The target is the methylated-DNA-[protein]-cysteine S-methyltransferase DNA binding domain-containing protein from leotiomyceta, or possibly one domain of it: MPRSDEAEWWFNAVYAAVQEIPRGKVTSYGHIARLLGQPQRPRQVGVCLKHLPSNEPGTSHYYHSDNVPWQRVLNAKGMISHRGPGSAARQAAALRREGVRVDTDAMGEMYVDLARYGWFPDRLPSEEGLTEEDSEDEDGEGEGESESESERVGG

The starting design is a minibinder of 93 residues: QEEEEEDEEDEEEEFEQYRKFSKRLYRILEKRIKNFIKSADEEGQKKAKKLMKKVKKQYRKAESLKSIREMFKNYKKLIKLMLEFQKIEKENQ

Predicted starting complex, target first:
């Protein structure tokens, strides 16, 4: 079963990253893949979002369409993908509800101005504290404790 | 393709990527719990602080894991902690 566990991990990593996109901003499938260290897998980001479950009564999913802002992920040109009947219109409506302008060209393609609404950080916000907060907690809740602190005199 | 080939260095790199993903999810959960405590009522704060201790304990275990299989087991426990927090959030609303 290793493949199913790995796929589940990837799905959840994508959903968690998408949750970090600020309200009113958008990013690309490729950028999410880059943020996750897998720049070669933008299509798989799209697959994850396509399979995001609905928040239906009687189901219990930690990640679902009500708490993962799937609408904030577009292609690299800022265009909304067509994933089935009505999908692009639903995504556009969701973006508009959070204040993102979605324009339609003469061919009916929906797009967002990435210069205005794009979000392309080098690292996920949740990663910015990892290297500095890897140290122990100040709570001192050391249960494993062999933490004979190497006191840093000085200072 | 060639990335499926048996390169042990690629497996170690993949393991570290999975560890990094898991660690990030723990940190996200910790931050959400911290933020929740700032605005929750007394009962929510008590439950969330208890959950935070569990989360930090599992995070420390995740830092010392040595195999992908162990990481998947730890990850499933992380999911349960995330669901427990979601329940606490809903009860506080």
């Amino acid at each position: 079963m290793p493949r199913s566990d790995e796929a589940e991990w990837w799905f959840n990593a994508v959903y968690a990253a998408v949750q970090e996109i600020p309200r009113g901003k958008v990013t690309s499938y490729g950028h999410i893949a880059r943020l996750l260290g897998q720049p070669q897998r933008p299509r798989q980001v799209g697959v994850c979002l396509k399979h995001l479950p609905s928040n239906e009564p009687g189901t219990s999913h930690y990640y679902h369409s009500d708490n993962v802002p799937w609408q904030r992920v577009l292609n690299a040109k800022g265009m909304i993908s067509h994933r089935g009947p009505g999908s692009a219109a639903r995504q556009a409506a969701a973006l508009r509800r959070e204040g993102v302008r979605v324009d339609t060209d003469a061919m009916g393609e929906m797009y967002v101005d990435l210069a205005r609404y794009g979000w392309f950080p080098d690292r996920l916000p949740s990663e910015e504290g990892l290297t500095e907060e890897d140290s122990e907690d100040e709570d001192g809740e050391g249960e494993g404790e062999s933490e004979s602190e190497s006191e840093r005199v000085g200072g | 393709q060639e990335e499926e080939e048996e390169d042990e260095e690629d497996e170690e790199e993949e393991f570290e990527q999975y560890r990094k993903f898991s660690k990030r999810l723990y940190r996200i959960l910790e931050k959400r719990i911290k933020n929740f405590i700032k605005s929750a009522d007394e009962e929510g704060q008590k439950k969330a602080k208890k959950l935070m201790k569990k989360v930090k304990k599992q995070y420390r275990k995740a830092e010392s894991l040595k195999s992908i299989r162990e990481m998947f087991k730890n990850y499933k426990k992380l999911i349960k902690l995330m669901l427990e927090f979601q329940k606490i959030e809903k009860e506080n609303q």

The target's site combines aromatic and nonpolar side chains (W9, W10, L36 and the loop pair Y62 and Y63) with acidic ones (D5, E6, E127 and E133). The binder meets it with its first and third helices. All structures and outcomes here are computed rather than measured, and real binding may differ. Each mutant is made from, and compared with, the best design so far, called the working design.

Problem: How would R60N change the binder's engagement with the target?

Solution: Predicted engagement stays about the same. Binder R60, on helix 2, has no steady contact with the target, so exchanging its charge for a short amide plausibly costs little. The mutant cannot be placed on the target with confidence, and the edit is not kept.

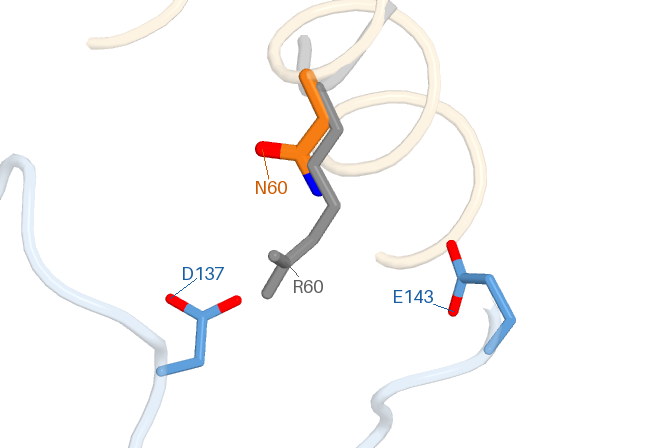
R60N overlaid on the earlier pose, with the old side chain gray, the new one orange and target D137 and E143 blue. Here and below, any dashes link polar atoms that lie close in one sampled model; a bond that most other predictions lack is treated as absent in the text.

Problem: What is the binding outcome of K31R with F72Y?

Solution: A predicted reduction. Binder K31, on helix 1, makes no lasting contact, while F72, on helix 3, rests against target D5, E6 and W9. Tyrosine adds a hydroxyl that may fit poorly there, but the mutant's placement is uncertain and the two edits cannot be separated. The pair is dropped.

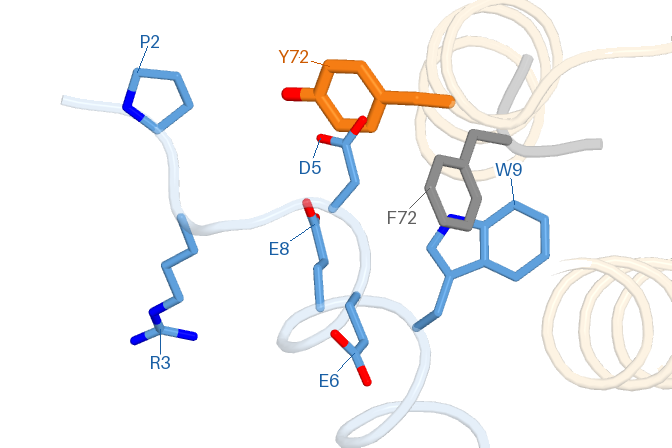
F72Y with target D5, E6, E8 and W9.

Problem: Is the mutant with K20Q and I79W worse at binding than the working design?

Solution: Yes, it is predicted to be worse. Binder K20, on helix 1, forms a salt bridge with target E127, which neutral glutamine cannot do. Binder I79, on helix 3, only grazes target N12, and tryptophan may be too bulky there. With no reliable model of this complex, either edit could be responsible, and neither is kept.

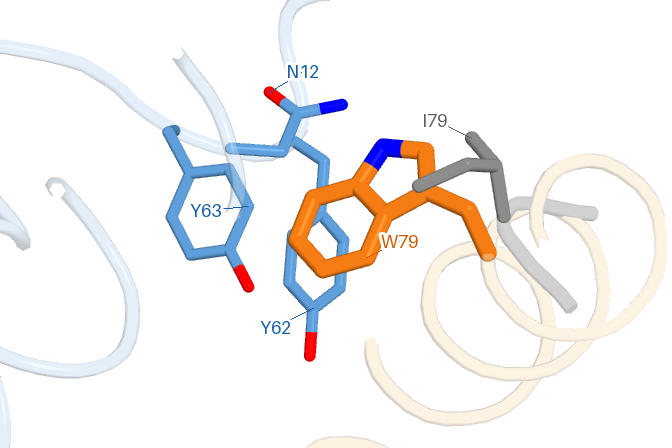
I79W overlaid on the earlier pose, with target N12, Y62 and Y63.

Problem: Does F21W reduce the binder's affinity for the target?

Solution: No, it raises predicted affinity greatly. Binder F21, on helix 1, lies against target W9, W10 and L36. W21 keeps both target tryptophans, reaches A13 and Q38, and hydrogen bonds to the backbone of L36. Its larger ring and NH donor probably suit a nonpolar patch with a backbone carbonyl at its edge.

The binder also shifts. Its Q17 and Y75 gain hydrogen bonds to the target backbone at L36 and E8 respectively, and its R32 gains one to target Q19. Binder Y18 loses its hydrogen bond to target E6, and binder S22 leaves target W9. F21W enters the working design.

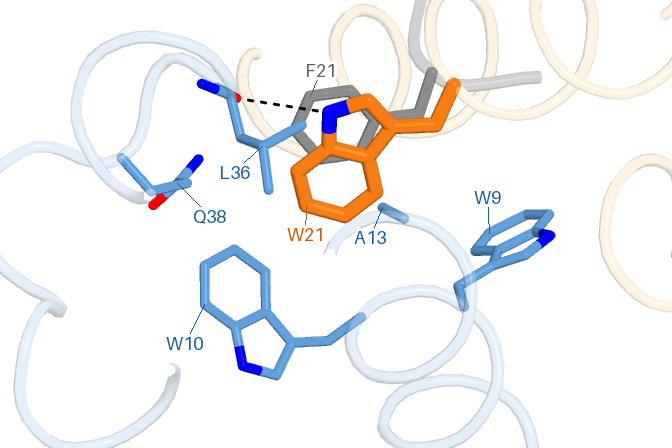
F21W with target W9, W10, A13, L36 and Q38.

Problem: Which tag fits the F72K mutant: better, worse or tie?

Solution: Worse, by a wide predicted margin. The ring of binder F72 covers target D5, E6 and W9. Lysine might seem a good partner for two acids, but the mutant has no dependable placement. This suggests that a flat nonpolar face against W9 matters more here than opposite charge. F72 stays.

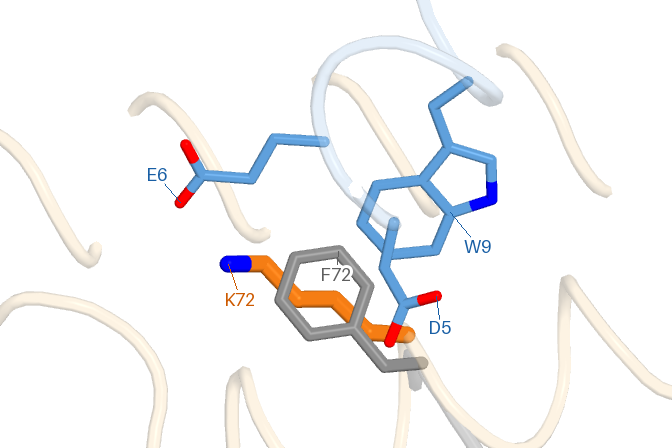
F72K overlaid on the earlier pose, with target D5, E6 and W9.

Problem: Is R27L with Y75L affinity-enhancing, affinity-reducing or neutral?

Solution: Strongly affinity-reducing in the prediction. Binder R27, on helix 1, touches target L130 and forms salt bridges with E133 and D134. Binder Y75, on helix 3, lies against target E8 and W9 and hydrogen bonds to N12 and the E8 backbone. Leucine offers no charge, ring or hydroxyl, so both edits may remove something useful. The new contacts are uncertain, and both edits are discarded.

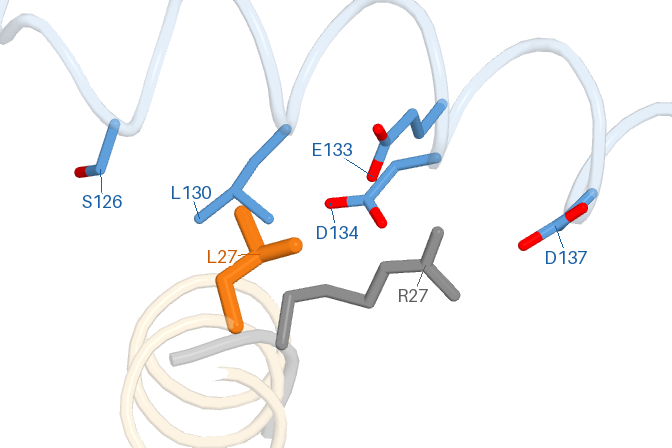
R27L overlaid on the earlier pose, with target L130, E133 and D134.

Problem: How would R27H with K76H change engagement with the target?

Solution: Engagement is expected to weaken sharply. Binder R27 pairs with target E133 and D134, and binder K76, on helix 3, pairs with target D5. Histidine is shorter and mostly uncharged at neutral pH, so it probably sustains these salt bridges poorly. No trustworthy arrangement emerges to confirm this, and the working design stands.

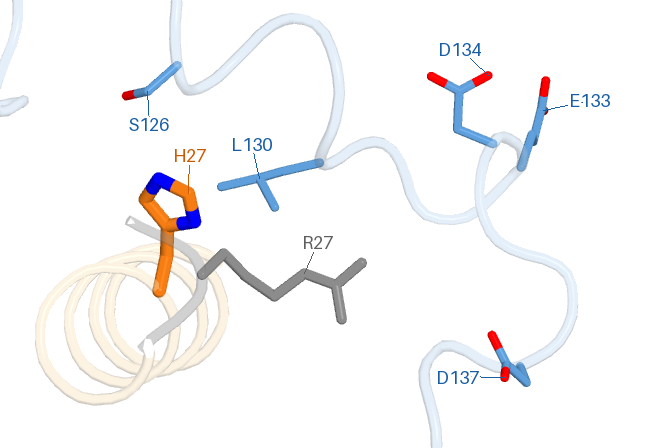
R27H with target S126, L130, E133 and D134.

Problem: What is the binding outcome of M71W with M82R?

Solution: A large predicted reduction. Both methionines are on binder helix 3, M71 against target W9 and M82 against target Y62 and Y63. Flexible, nonpolar methionine moulds well to aromatic rings. Rigid bulk at 71 or charge at 82 could spoil that fit, though the modelled complex is too uncertain to show how. Neither edit is kept.

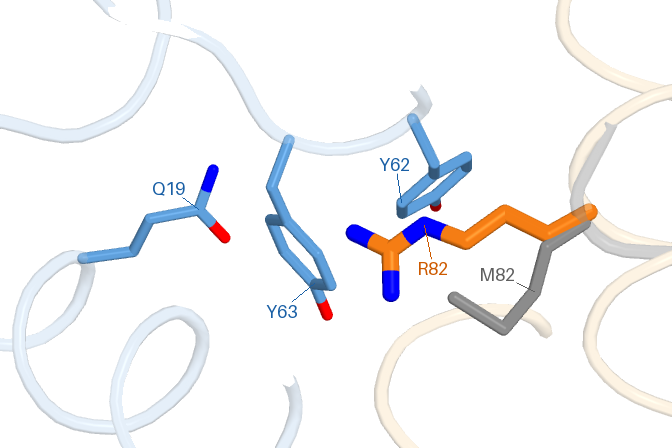
M82R overlaid on the earlier pose, with target Q19, Y62 and Y63.

Problem: Is the mutant with Y18M and Y75W worse at binding than the working design?

Solution: Yes, far worse as computed. Binder Y18, on helix 1, leans on target E6 and W9, and methionine takes away its ring. At binder 75, tryptophan remains aromatic but is larger and lacks the hydroxyl, which may upset the hydrogen bonding to target E8 and N12. The mutant finds no clear position on the target, and both tyrosines stay.

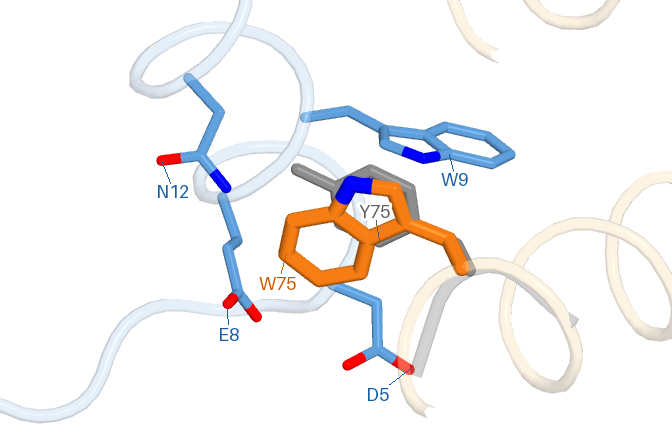
Y75W overlaid on the earlier pose, with target D5, E8, W9 and N12.

Problem: Does Q17Y reduce the binder's affinity for the target?

Solution: Yes, predicted affinity falls steeply. Binder Q17, on helix 1, hydrogen bonds to the backbone of target L36. A bulky ring may not fit where the slender amide approaches the target chain, although the tyrosine's own contacts cannot be assigned with confidence. The edit is dropped.

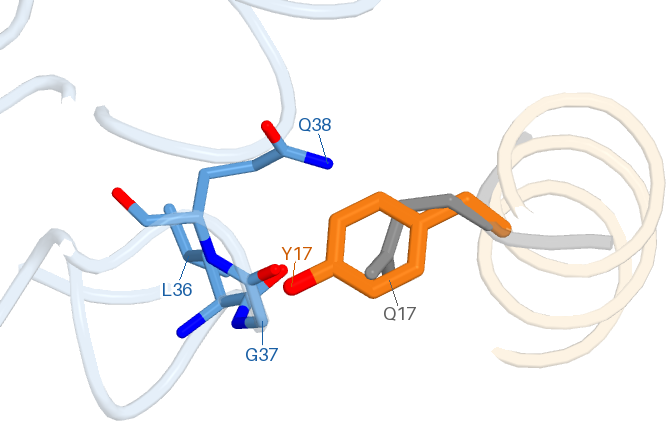
Q17Y overlaid on the earlier pose, with target L36, G37 and Q38.

Problem: Which tag fits Y18W with R27W: better, worse or tie?

Solution: Worse, according to the prediction. Binder W18 touches target E6 and W9 just as the tyrosine does. Binder W27 keeps arginine's contact with target L130 but loses the salt bridges to E133 and D134. The missing charge is a plausible cause, though added bulk at 18 may also count. Neither edit goes forward.

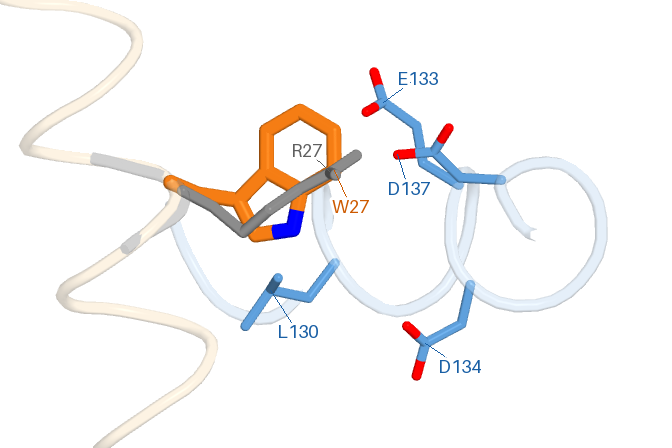
R27W with target L130, E133, D134 and D137.

Problem: Is E63S with I68R affinity-enhancing, affinity-reducing or neutral?

Solution: Affinity-reducing, and the computed loss is large. Binder E63, on helix 2, has no stable target partner, and I68, on helix 3, merely brushes target W9. These sparse contacts do not explain the result, and the mutant's placement is unresolved. The working design is unchanged.

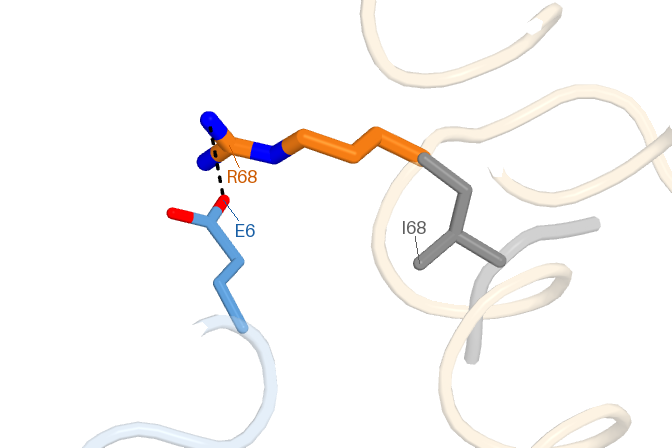
I68R with target E6.

Problem: How would R24I with K31R change engagement with the target?

Solution: Predicted engagement strengthens greatly. On binder helix 1, R24 touches target L124, whereas I24 lies against both L124 and E127. Binder K31 hardly reaches target E133, whereas R31 forms a salt bridge with target E20. Compact nonpolar packing and the new charge pair may both help, but neither is tested alone.

The binder shifts, bringing its Q17 against target Q38 and its K20 against target L36, and restoring the hydrogen bond from its Y18 to target E6. Binder Q17 and Y75 lose their bonds to the target backbone, and binder W21 leaves target Q38. Both edits join F21W in the working design.

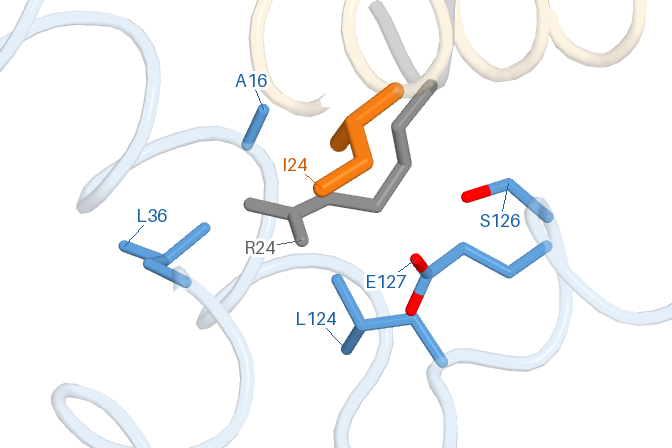
R24I, with the old binder overlaid on the new pose and target L124, S126 and E127 shown.

Problem: What is the binding outcome of Q86N?

Solution: A large predicted reduction. Binder Q86, on helix 3, hydrogen bonds to the backbone of target S60 and H61 and rests on Y62. Asparagine has the same amide on a chain one carbon shorter, and it only skims target E8, suggesting that reach matters. The binder moves, gaining packing through its W21, L25 and I28 but losing the contact of its Q17 with target Q38 and the bond from its Y18 to target E6. Q86 stays.

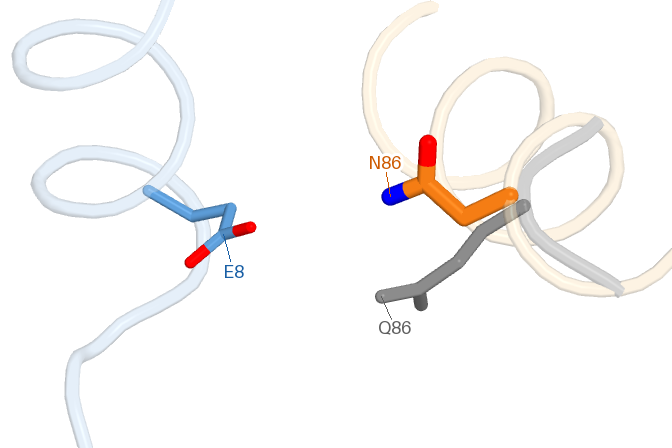
Q86N, with the old binder overlaid on the new pose and target E8 shown.

Problem: Is the mutant with K20R and Q86L worse at binding than the working design?

Solution: Yes, it is predicted to be much worse, and it sits differently on the target. Binder K20 touches target L36 and G37 and pairs with E127. R20 keeps that salt bridge and bonds to the backbone of target L35, but comes close to the like charge of target R123. Binder L86 has no amide for the target's S60 and H61 backbone and scarcely meets E8. That loss echoes Q86N, though either edit may contribute. Both are rejected.

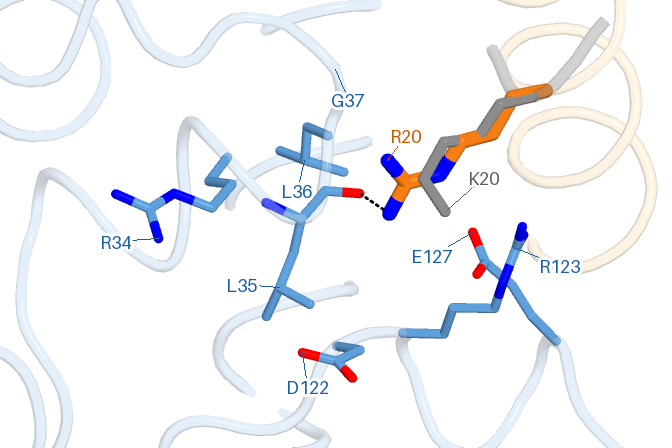
K20R, with the old binder overlaid on the new pose and target L35, L36, R123 and E127 shown.

Problem: Does I28L with E70Q reduce the binder's affinity for the target?

Solution: No, it raises predicted affinity. Binder I28, on helix 1, contacts target A16 and E20, and L28 adds S126, perhaps because leucine branches farther from the backbone. Binder position 70, on helix 3, has no steady contact before or after, though removing a negative charge may suit this acidic target. The gain belongs to the pair, and comes even as binder R31 loses its salt bridge to target E20. Both edits are kept.

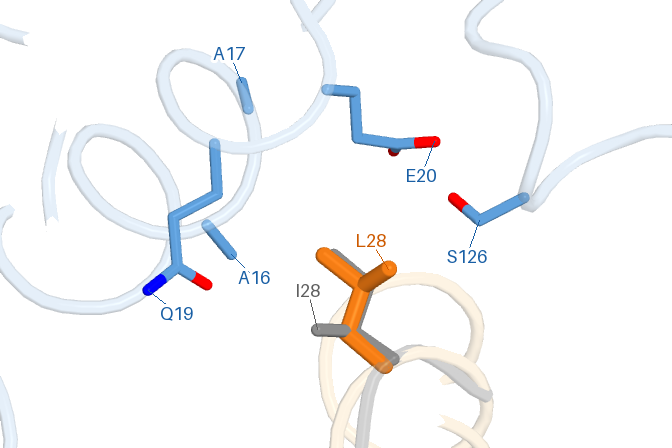
I28L with target A16, E20 and S126.

The best design overall carries F21W, R24I, I28L, K31R and E70Q, and is predicted to bind far better than the start, with a confidently modelled interface: QEEEEEDEEDEEEEFEQYRKWSKILYRLLERRIKNFIKSADEEGQKKAKKLMKKVKKQYRKAESLKSIRQMFKNYKKLIKLMLEFQKIEKENQ

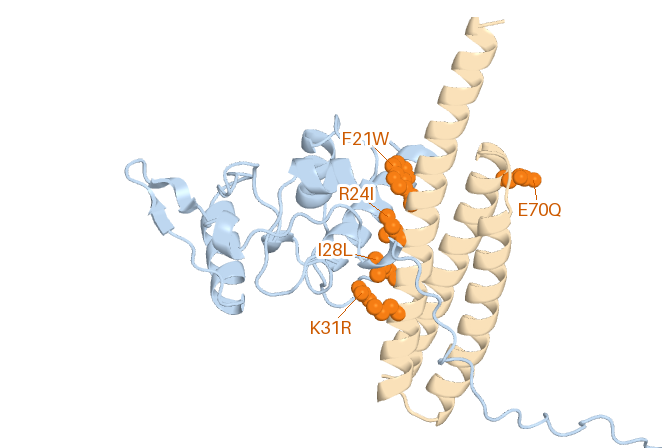
The final complex, with the target pale blue, the binder pale orange and side chains that differ from the start as orange spheres.

For this target, the predictions favor aromatic binder residues around target W9: Y18, F72, Y75 and above all W21, which combines broad packing with a backbone hydrogen bond. They also favor aliphatic side chains at binder 24 and 28, near target L124 and A16 respectively, although each of those edits arrives with a partner. At the target's S60 to Y63 loop, they favor flexible M82 and an amide with glutamine's full reach at 86. Binder K20 and K76 supply positive charge for target E127 and D5.

The clearest things to avoid are lysine at binder 72, tyrosine at 17 and a shortened amide at 86, each of which alone sharply lowers predicted binding. Replacing binder Y18, K20, R27, Y75, K76 or M82 also fares poorly, but only paired edits support that caution, and R27 is not among the final design's contacts.